Engineer: The target is an acyl carrier protein from Actinomycetes: MSSESSELDQLRAWVTSRAADLPPGGLTDDLPLLSGRHLTSLHIPELILLLERLRRRVIDVESLGAGDFRDVATIAARFLDTETEGAGT

The starting design is an 88-residue minibinder: SKRAIELARAQAKIFLQVAIEQFPAAKEAMFKVKKEFKKIIRKIGEEHEGLGGLSKEKQKNFFETVDKMADEIYEEAKKANKEAEANN

The predicted pose of the binder on its target:
Amino acid sequence: MSSESSELDQLRAWVTSRAADLPPGGLTDDLPLLSGRHLTSLHIPELILLLERLRRRVIDVESLGAGDFRDVATIAARFLDTETEGAGT
Amino acid sequence: SKRAIELARAQAKIFLQVAIEQFPAAKEAMFKVKKEFKKIIRKIGEEHEGLGGLSKEKQKNFFETVDKMADEIYEEAKKANKEAEANN
């Protein structure tokens, strides 16, 4: 499996371990994290630091908005996108 | 500690945007709340300044204070949104 798949799995595991009131089927990639109240504002700094570790690059936090953290799919597309490996090769 | 303040500002900004998304009629009221939030984050940052981003316990307490204020802001936004809808 590619490293992108591993990073996405780590994100899913992290969210699953922190989120409140997950549905019986567990976390889906389109579950609204903040507006659905599954994560609190306390989780935002932790999530940013996790994403920096997974991507091994600093995130410009002043450019961030609520839309960047809407759900796992959005987070993965905006921060864990490794298309540079696919696109640059 | 400087990084902790930047993260707290992002925490506050993102949560305010979530509240505005939930309660769009309260947008102008949320501007005032943003100013107050900024002052509180600066005060908390000053309490940690001499200790240089210390223990994880201190960082957690800092972010928990921001989260507590976020709950109060959410309730104020909800009330302002109801008042704005009633006046529309």

Where do they meet?

Analyst: All the structures here are models, and every verdict on binding is a prediction computed from them, not a measurement. The site is mostly helical. Along the binder's first helix, R3 forms a salt bridge with target E52, L7 rests on target I48 and L49, and I14 sits among target I44, G65, A66 and F69. Binder Q11 hydrogen-bonds to target S41, while K13 and Q17 bond to the target's backbone. From the binder's third helix, F63 meets target P45, and E64 and D67 lie against target L42.

Engineer: For the first trial, is binding predicted to be better or worse with Q11N than in the starting design?

Analyst: Far worse, so the starting design stays. Binder Q11 hydrogen-bonds to both the backbone and side chain of target S41 and lies against P45. With asparagine, the model finds no reliable bound arrangement. The amide is kept but sits on a side chain one carbon shorter, which suggests that reach matters here.

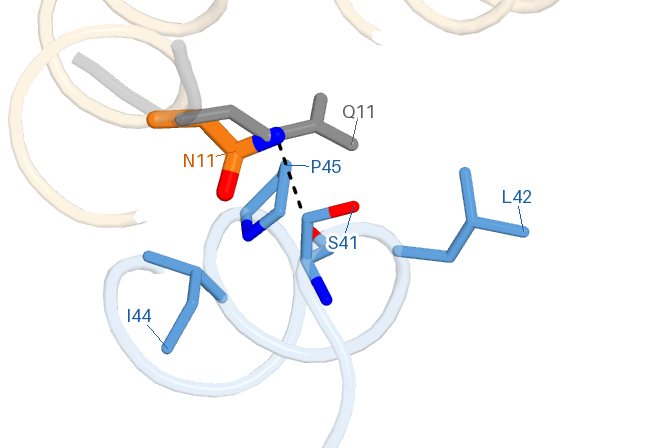
Binder Q11N near target S41, L42, I44 and P45, with the old side chain gray, the new one orange and target residues blue. In every panel, a dashed line is a polar contact in that particular model; a bond that most other predictions lack is treated as absent in the text.

Engineer: Will the target be bound less tightly after A29L?

Analyst: No, the prediction is tighter binding, and this becomes the best design so far. Position 29, in the binder's second helix, makes no lasting target contact as either alanine or leucine. Elsewhere, binder I14 gains contact with target L64. The larger hydrophobic side chain may improve the binder's internal packing, but that is an inference.

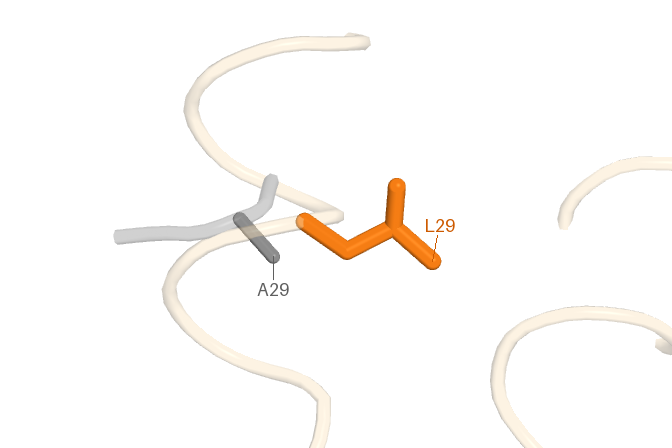
Binder A29L, with no target residue near enough to draw.

Engineer: With A29L carried forward, what happens to binding when the binder also has A10E?

Analyst: It probably deteriorates, and the mutation is dropped. A10, in the first helix, only grazes target I48 and V61. Glutamate makes fuller contact with V61, but binder I14 loses target L64. A charged group is plausibly a poor match for these hydrophobic neighbors.

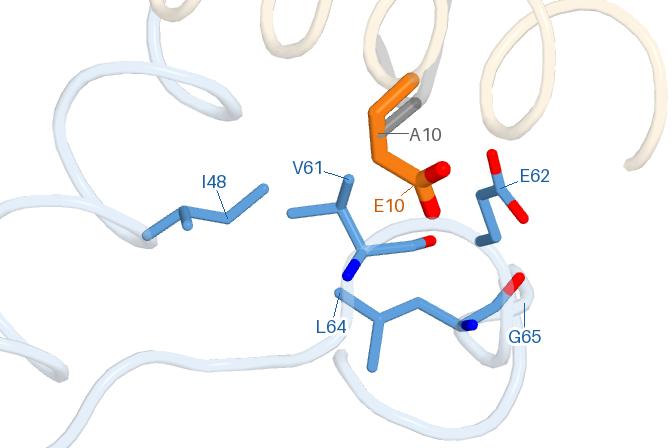
Binder A10E beside target I48, V61, E62 and L64.

Engineer: Would D67M disrupt binding?

Analyst: Yes, predicted binding is severely disrupted. Binder D67 hydrogen-bonds to the side chain of target S41 and the backbone of S41 and L42, and the methionine variant cannot be placed on the target with confidence. A long, nonpolar side chain seems unsuited to this polar spot, so aspartate stays.

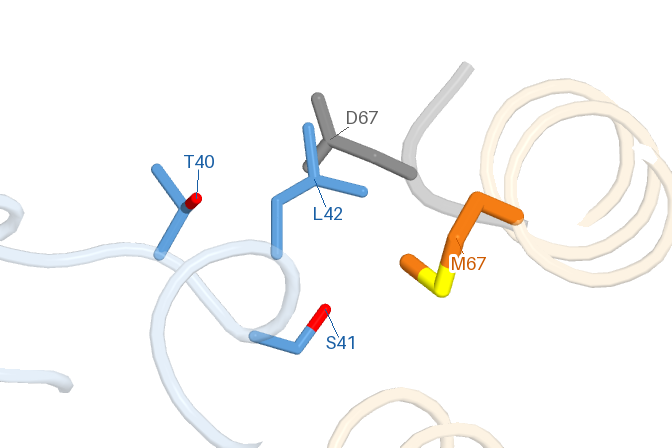
Binder D67M beside target T40, S41 and L42.

Engineer: Tell me whether I14Y binds better or worse than the best design so far.

Analyst: Much worse, by prediction. Binder I14 nestles among target I44, L64, G65, A66 and F69, whereas tyrosine gives no dependable complex. This largely nonpolar hollow probably lacks room for the aromatic ring.

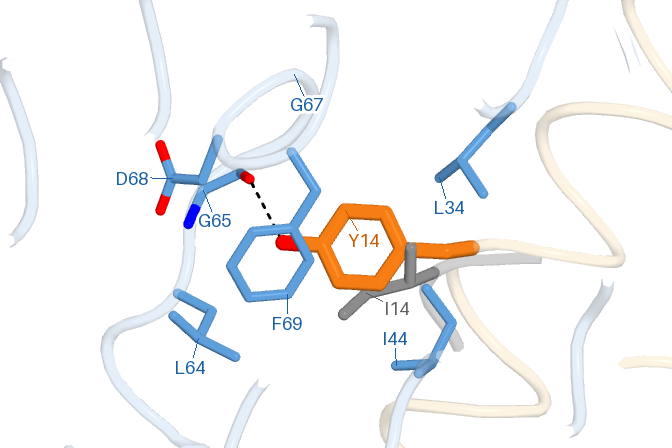
Binder I14Y among target L34, I44, L64, G65 and F69.

Engineer: Will the target be held less tightly after K43E?

Analyst: Yes, less tightly in the model, so lysine stays. Neither residue at this second-helix position keeps up a contact with the target, although binder I14 loses target L64. Reversing the charge might disturb the binder's own helices, but the contacts give no direct explanation.

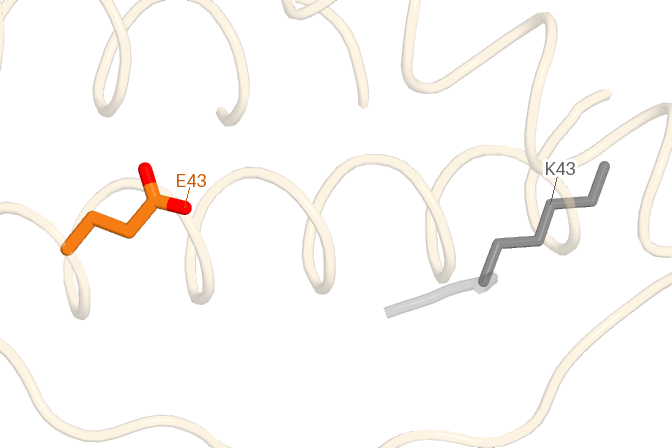
Binder K43E, with the old binder laid onto the new pose and no target residue close enough to draw.

Engineer: What happens to binding when the binder carries Q17E?

Analyst: It is expected to stay level, and the mutation is not adopted. At this first-helix position, glutamine and glutamate both hydrogen-bond to the backbone of target A66. Their nearly identical length and shape may explain why the model tolerates the exchange.

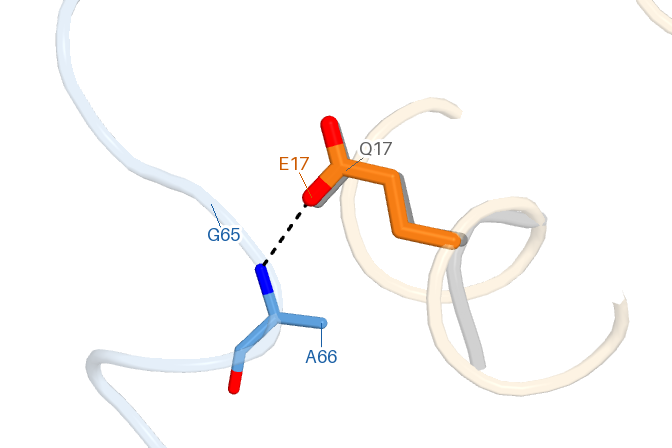
Binder Q17E next to target G65 and A66.

Engineer: Would F63I disrupt binding to the target?

Analyst: Yes, the predicted loss is large. The ring of binder F63 lies against target P45, a favorable pairing of aromatic and proline rings. Isoleucine gives that up and merely brushes target L42, while binder I14 loses target L64. Being hydrophobic is apparently not enough without the ring's reach and flat face.

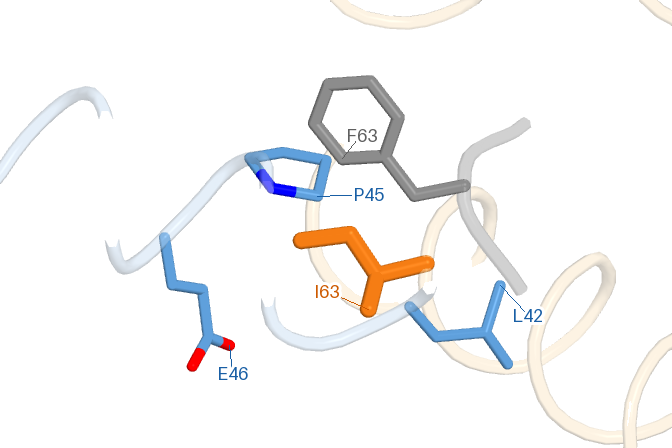
Binder F63I near target L42, P45 and E46.

Engineer: Does D67S leave binding better or worse than in the best design so far?

Analyst: Neither; computed binding is about equal, and aspartate is kept. Serine still hydrogen-bonds to the side chain of target S41 and touches L42. The bonds from this position to the target backbone go, as does binder Q11's bond to the S41 side chain. Set beside the methionine result, this suggests that a small polar residue is sufficient.

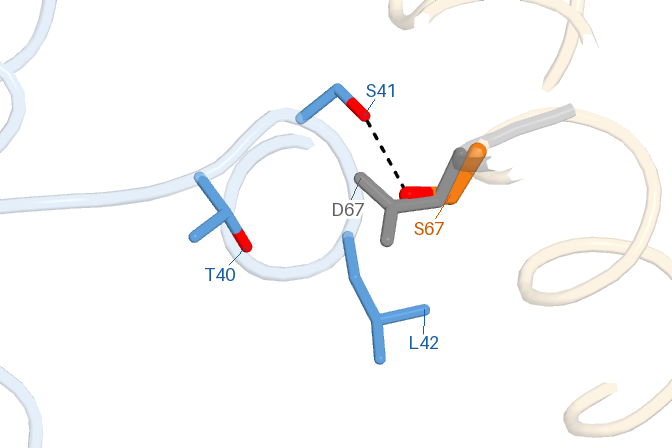
Binder D67S beside target T40, S41 and L42.

Engineer: Will the target be bound less tightly after I14W?

Analyst: Yes, far less tightly, according to the prediction. Isoleucine's fit among target I44, L64 and F69 gives way to a complex too uncertain to interpret. Tryptophan is bulkier than tyrosine, so crowding is a likely cause for both.

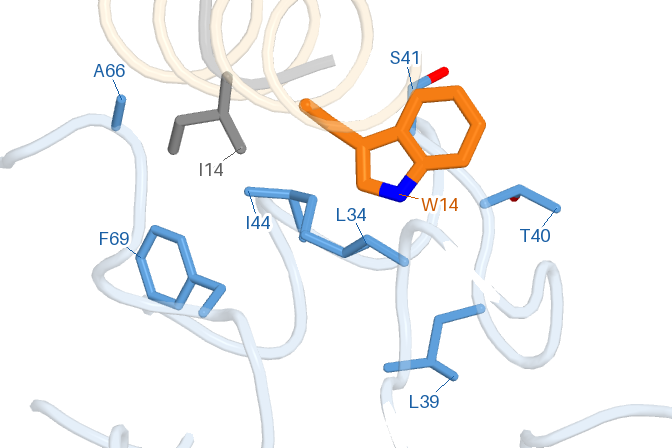
Binder I14W among target L34, S41, I44, A66 and F69.

Engineer: What happens to binding with Y74D?

Analyst: It is predicted to deteriorate sharply, so tyrosine stays. Y74, in the binder's third helix, only skims target R37, yet aspartate leaves no credible bound arrangement. So light a contact does not explain the loss. The ring may support the binder's fold, and aspartate is also a poor helix former.

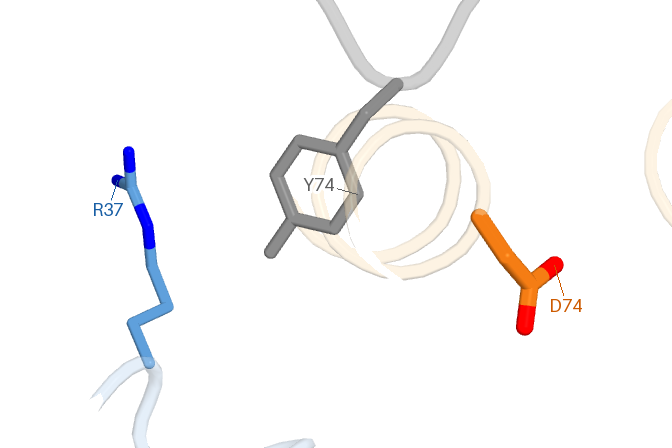
Binder Y74D near target R37, with the variant laid onto the earlier design's pose.

Engineer: Would D71E disrupt binding?

Analyst: No, it enhances predicted binding, making A29L+D71E the best design so far. D71, in the third helix, has no stable partner on the target, while glutamate forms a salt bridge with R37 in a target loop. The extra carbon presumably brings the same negative charge within reach.

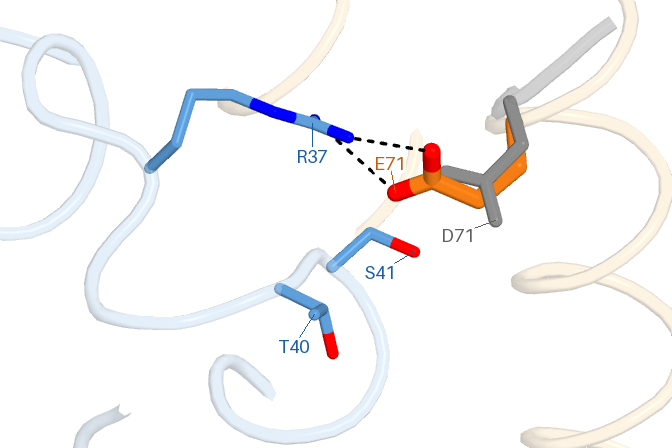
Binder D71E near target R37, T40 and S41.

Engineer: On that new background, tell me whether I14W makes binding better or worse.

Analyst: Far worse again in the model. Isoleucine fits against target I44, L64, G65, A66 and F69, but tryptophan yields no trustworthy placement. The added salt bridge does not appear to make up for an oversized residue here.

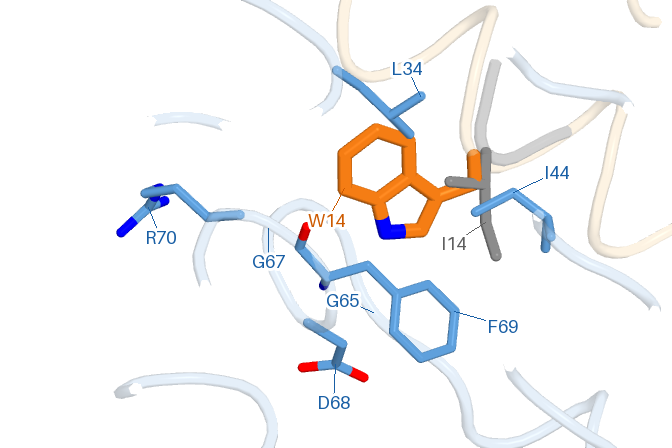
Binder I14W among target L34, I44, G65, F69 and R70.

Engineer: Will the target be bound less tightly if D67S joins A29L+D71E?

Analyst: No, about equally tightly by prediction, and the design is left as it is. Serine retains the hydrogen bond to target S41 and the contact with L42, but not aspartate's bond to the L42 backbone. Binder Q11 again loses its bond to the S41 side chain, so that bond seems dispensable in this setting.

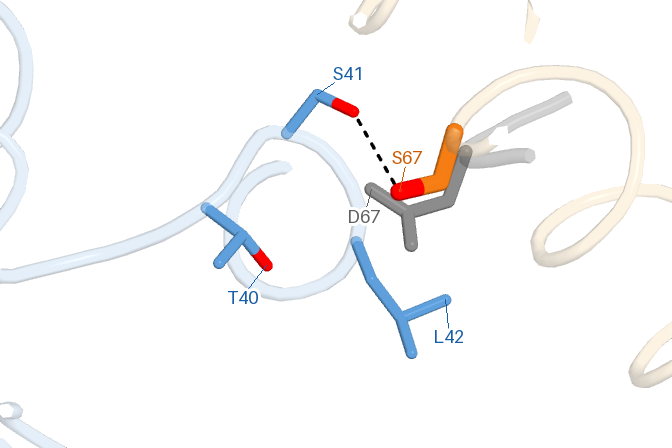
Binder D67S with target T40, S41 and L42.

Engineer: What happens to binding when the binder carries E64F?

Analyst: It probably stays level, so glutamate remains. Binder E64 leans on target L42 from the third helix, whereas phenylalanine hardly meets it. Binder D67 picks up a hydrogen bond to the backbone of target S41, with no clear net benefit. A hydrophobic ring presumably adds little unless it can settle against its neighbor.

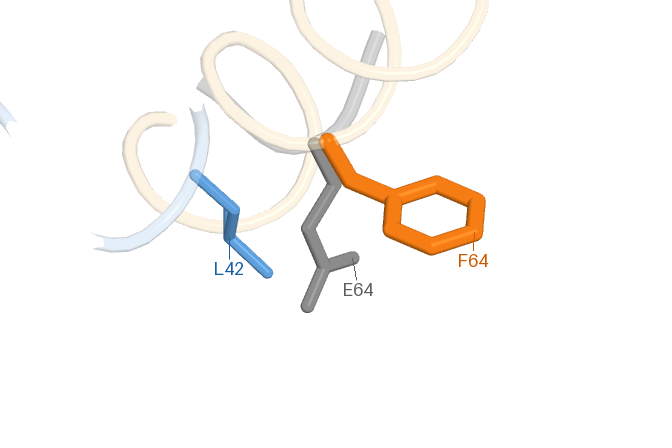
Binder E64F beside target L42.

Engineer: Would Q11I disrupt binding?

Analyst: Yes, modeled binding is much weaker. Isoleucine still touches target S41, I44 and P45, but its side chain cannot hydrogen-bond. Binder L7 also loses target L49, and binder I14 loses target I44 and L64, although D67 gains a bond to the S41 backbone. Together with Q11N and D67S, this points to glutamine's reach to the target S41 backbone as the likely key feature.

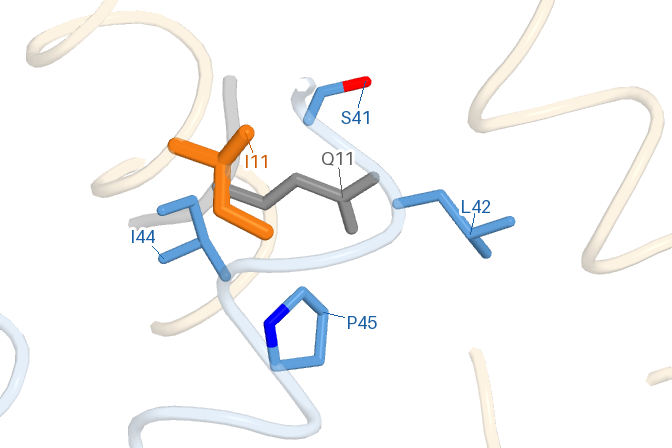
Binder Q11I near target S41, L42, I44 and P45.

Engineer: Tell me whether E6K leaves binding better or worse.

Analyst: Better, in the prediction, and it joins A29L and D71E in the best design so far. E6, in the binder's first helix, holds a negative charge close to target E62. Lysine lies against that glutamate instead. No salt bridge appears, so the gain plausibly comes from relieving repulsion and adding contact.

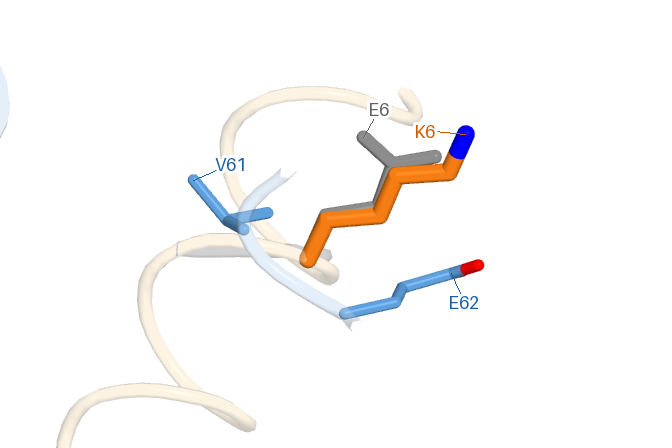
Binder E6K beside target V61 and E62.

Engineer: Will the target be bound less tightly after Q17R?

Analyst: Yes, weaker binding is expected, so glutamine stays. Arginine touches target A66 but loses the hydrogen bond to its backbone, and binder I14 loses target G65. Since glutamate is tolerated here, arginine's greater length or positive charge may be the trouble.

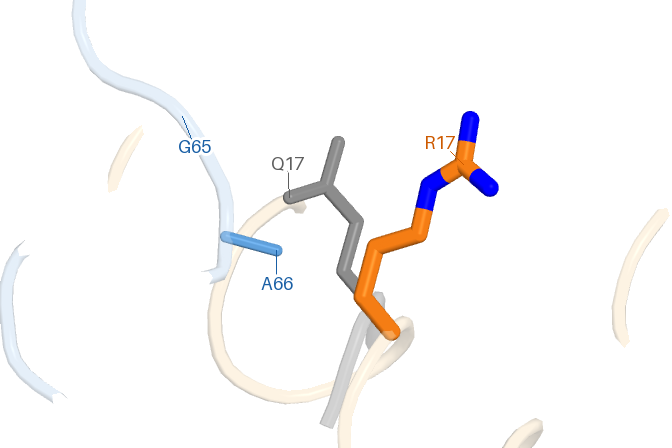
Binder Q17R next to target G65 and A66.

Engineer: What happens to binding with Q22H?

Analyst: It is predicted to stay level, and the mutation is not kept. In the best design so far, Q22 in the first helix rests on target S35 and hydrogen-bonds to its backbone. Histidine does the same, its polar ring apparently standing in for the amide.

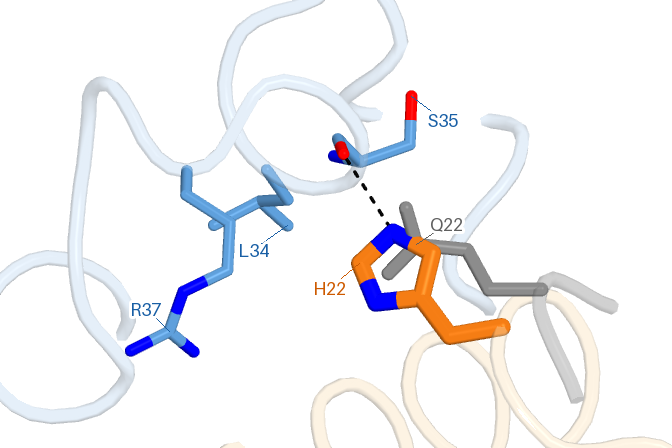
Binder Q22H near target L34, S35 and R37.

Engineer: Which design is best overall?

Analyst: The one carrying E6K+A29L+D71E, which has a confidently modeled interface and is predicted to bind far better than the start. Its sequence is: SKRAIKLARAQAKIFLQVAIEQFPAAKELMFKVKKEFKKIIRKIGEEHEGLGGLSKEKQKNFFETVDKMAEEIYEEAKKANKEAEANN

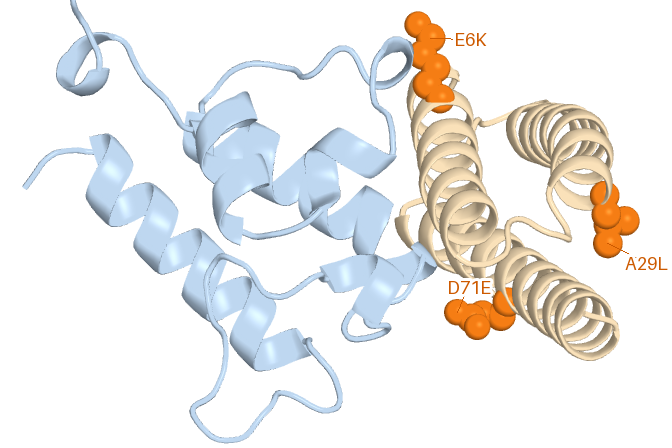
The whole final complex, with the target pale blue, the binder pale orange and the side chains changed by E6K+A29L+D71E as orange spheres.

Engineer: What does this target want from a binder?

Analyst: The predictions favor a closely fitted center built from the binder's first and third helices. That means glutamine at 11 to reach target S41, a compact hydrophobic residue such as isoleucine at 14 between target I44 and F69, and an aromatic ring at 63 against target P45. Position 67 suits a small polar residue, either aspartate or serine, and positions 17 and 22 suit side chains that can hydrogen-bond to the target backbone.

Around that center, they favor complementary charges with enough reach: lysine at 6 by target E62, and glutamate at 71 by target R37. They also favor binder L29, K43 and Y74, perhaps for support of the fold. They argue against large aromatics at 14, a shorter or nonpolar residue at 11, glutamate at 10, arginine at 17, methionine at 67, and giving up the ring at 63 or 74.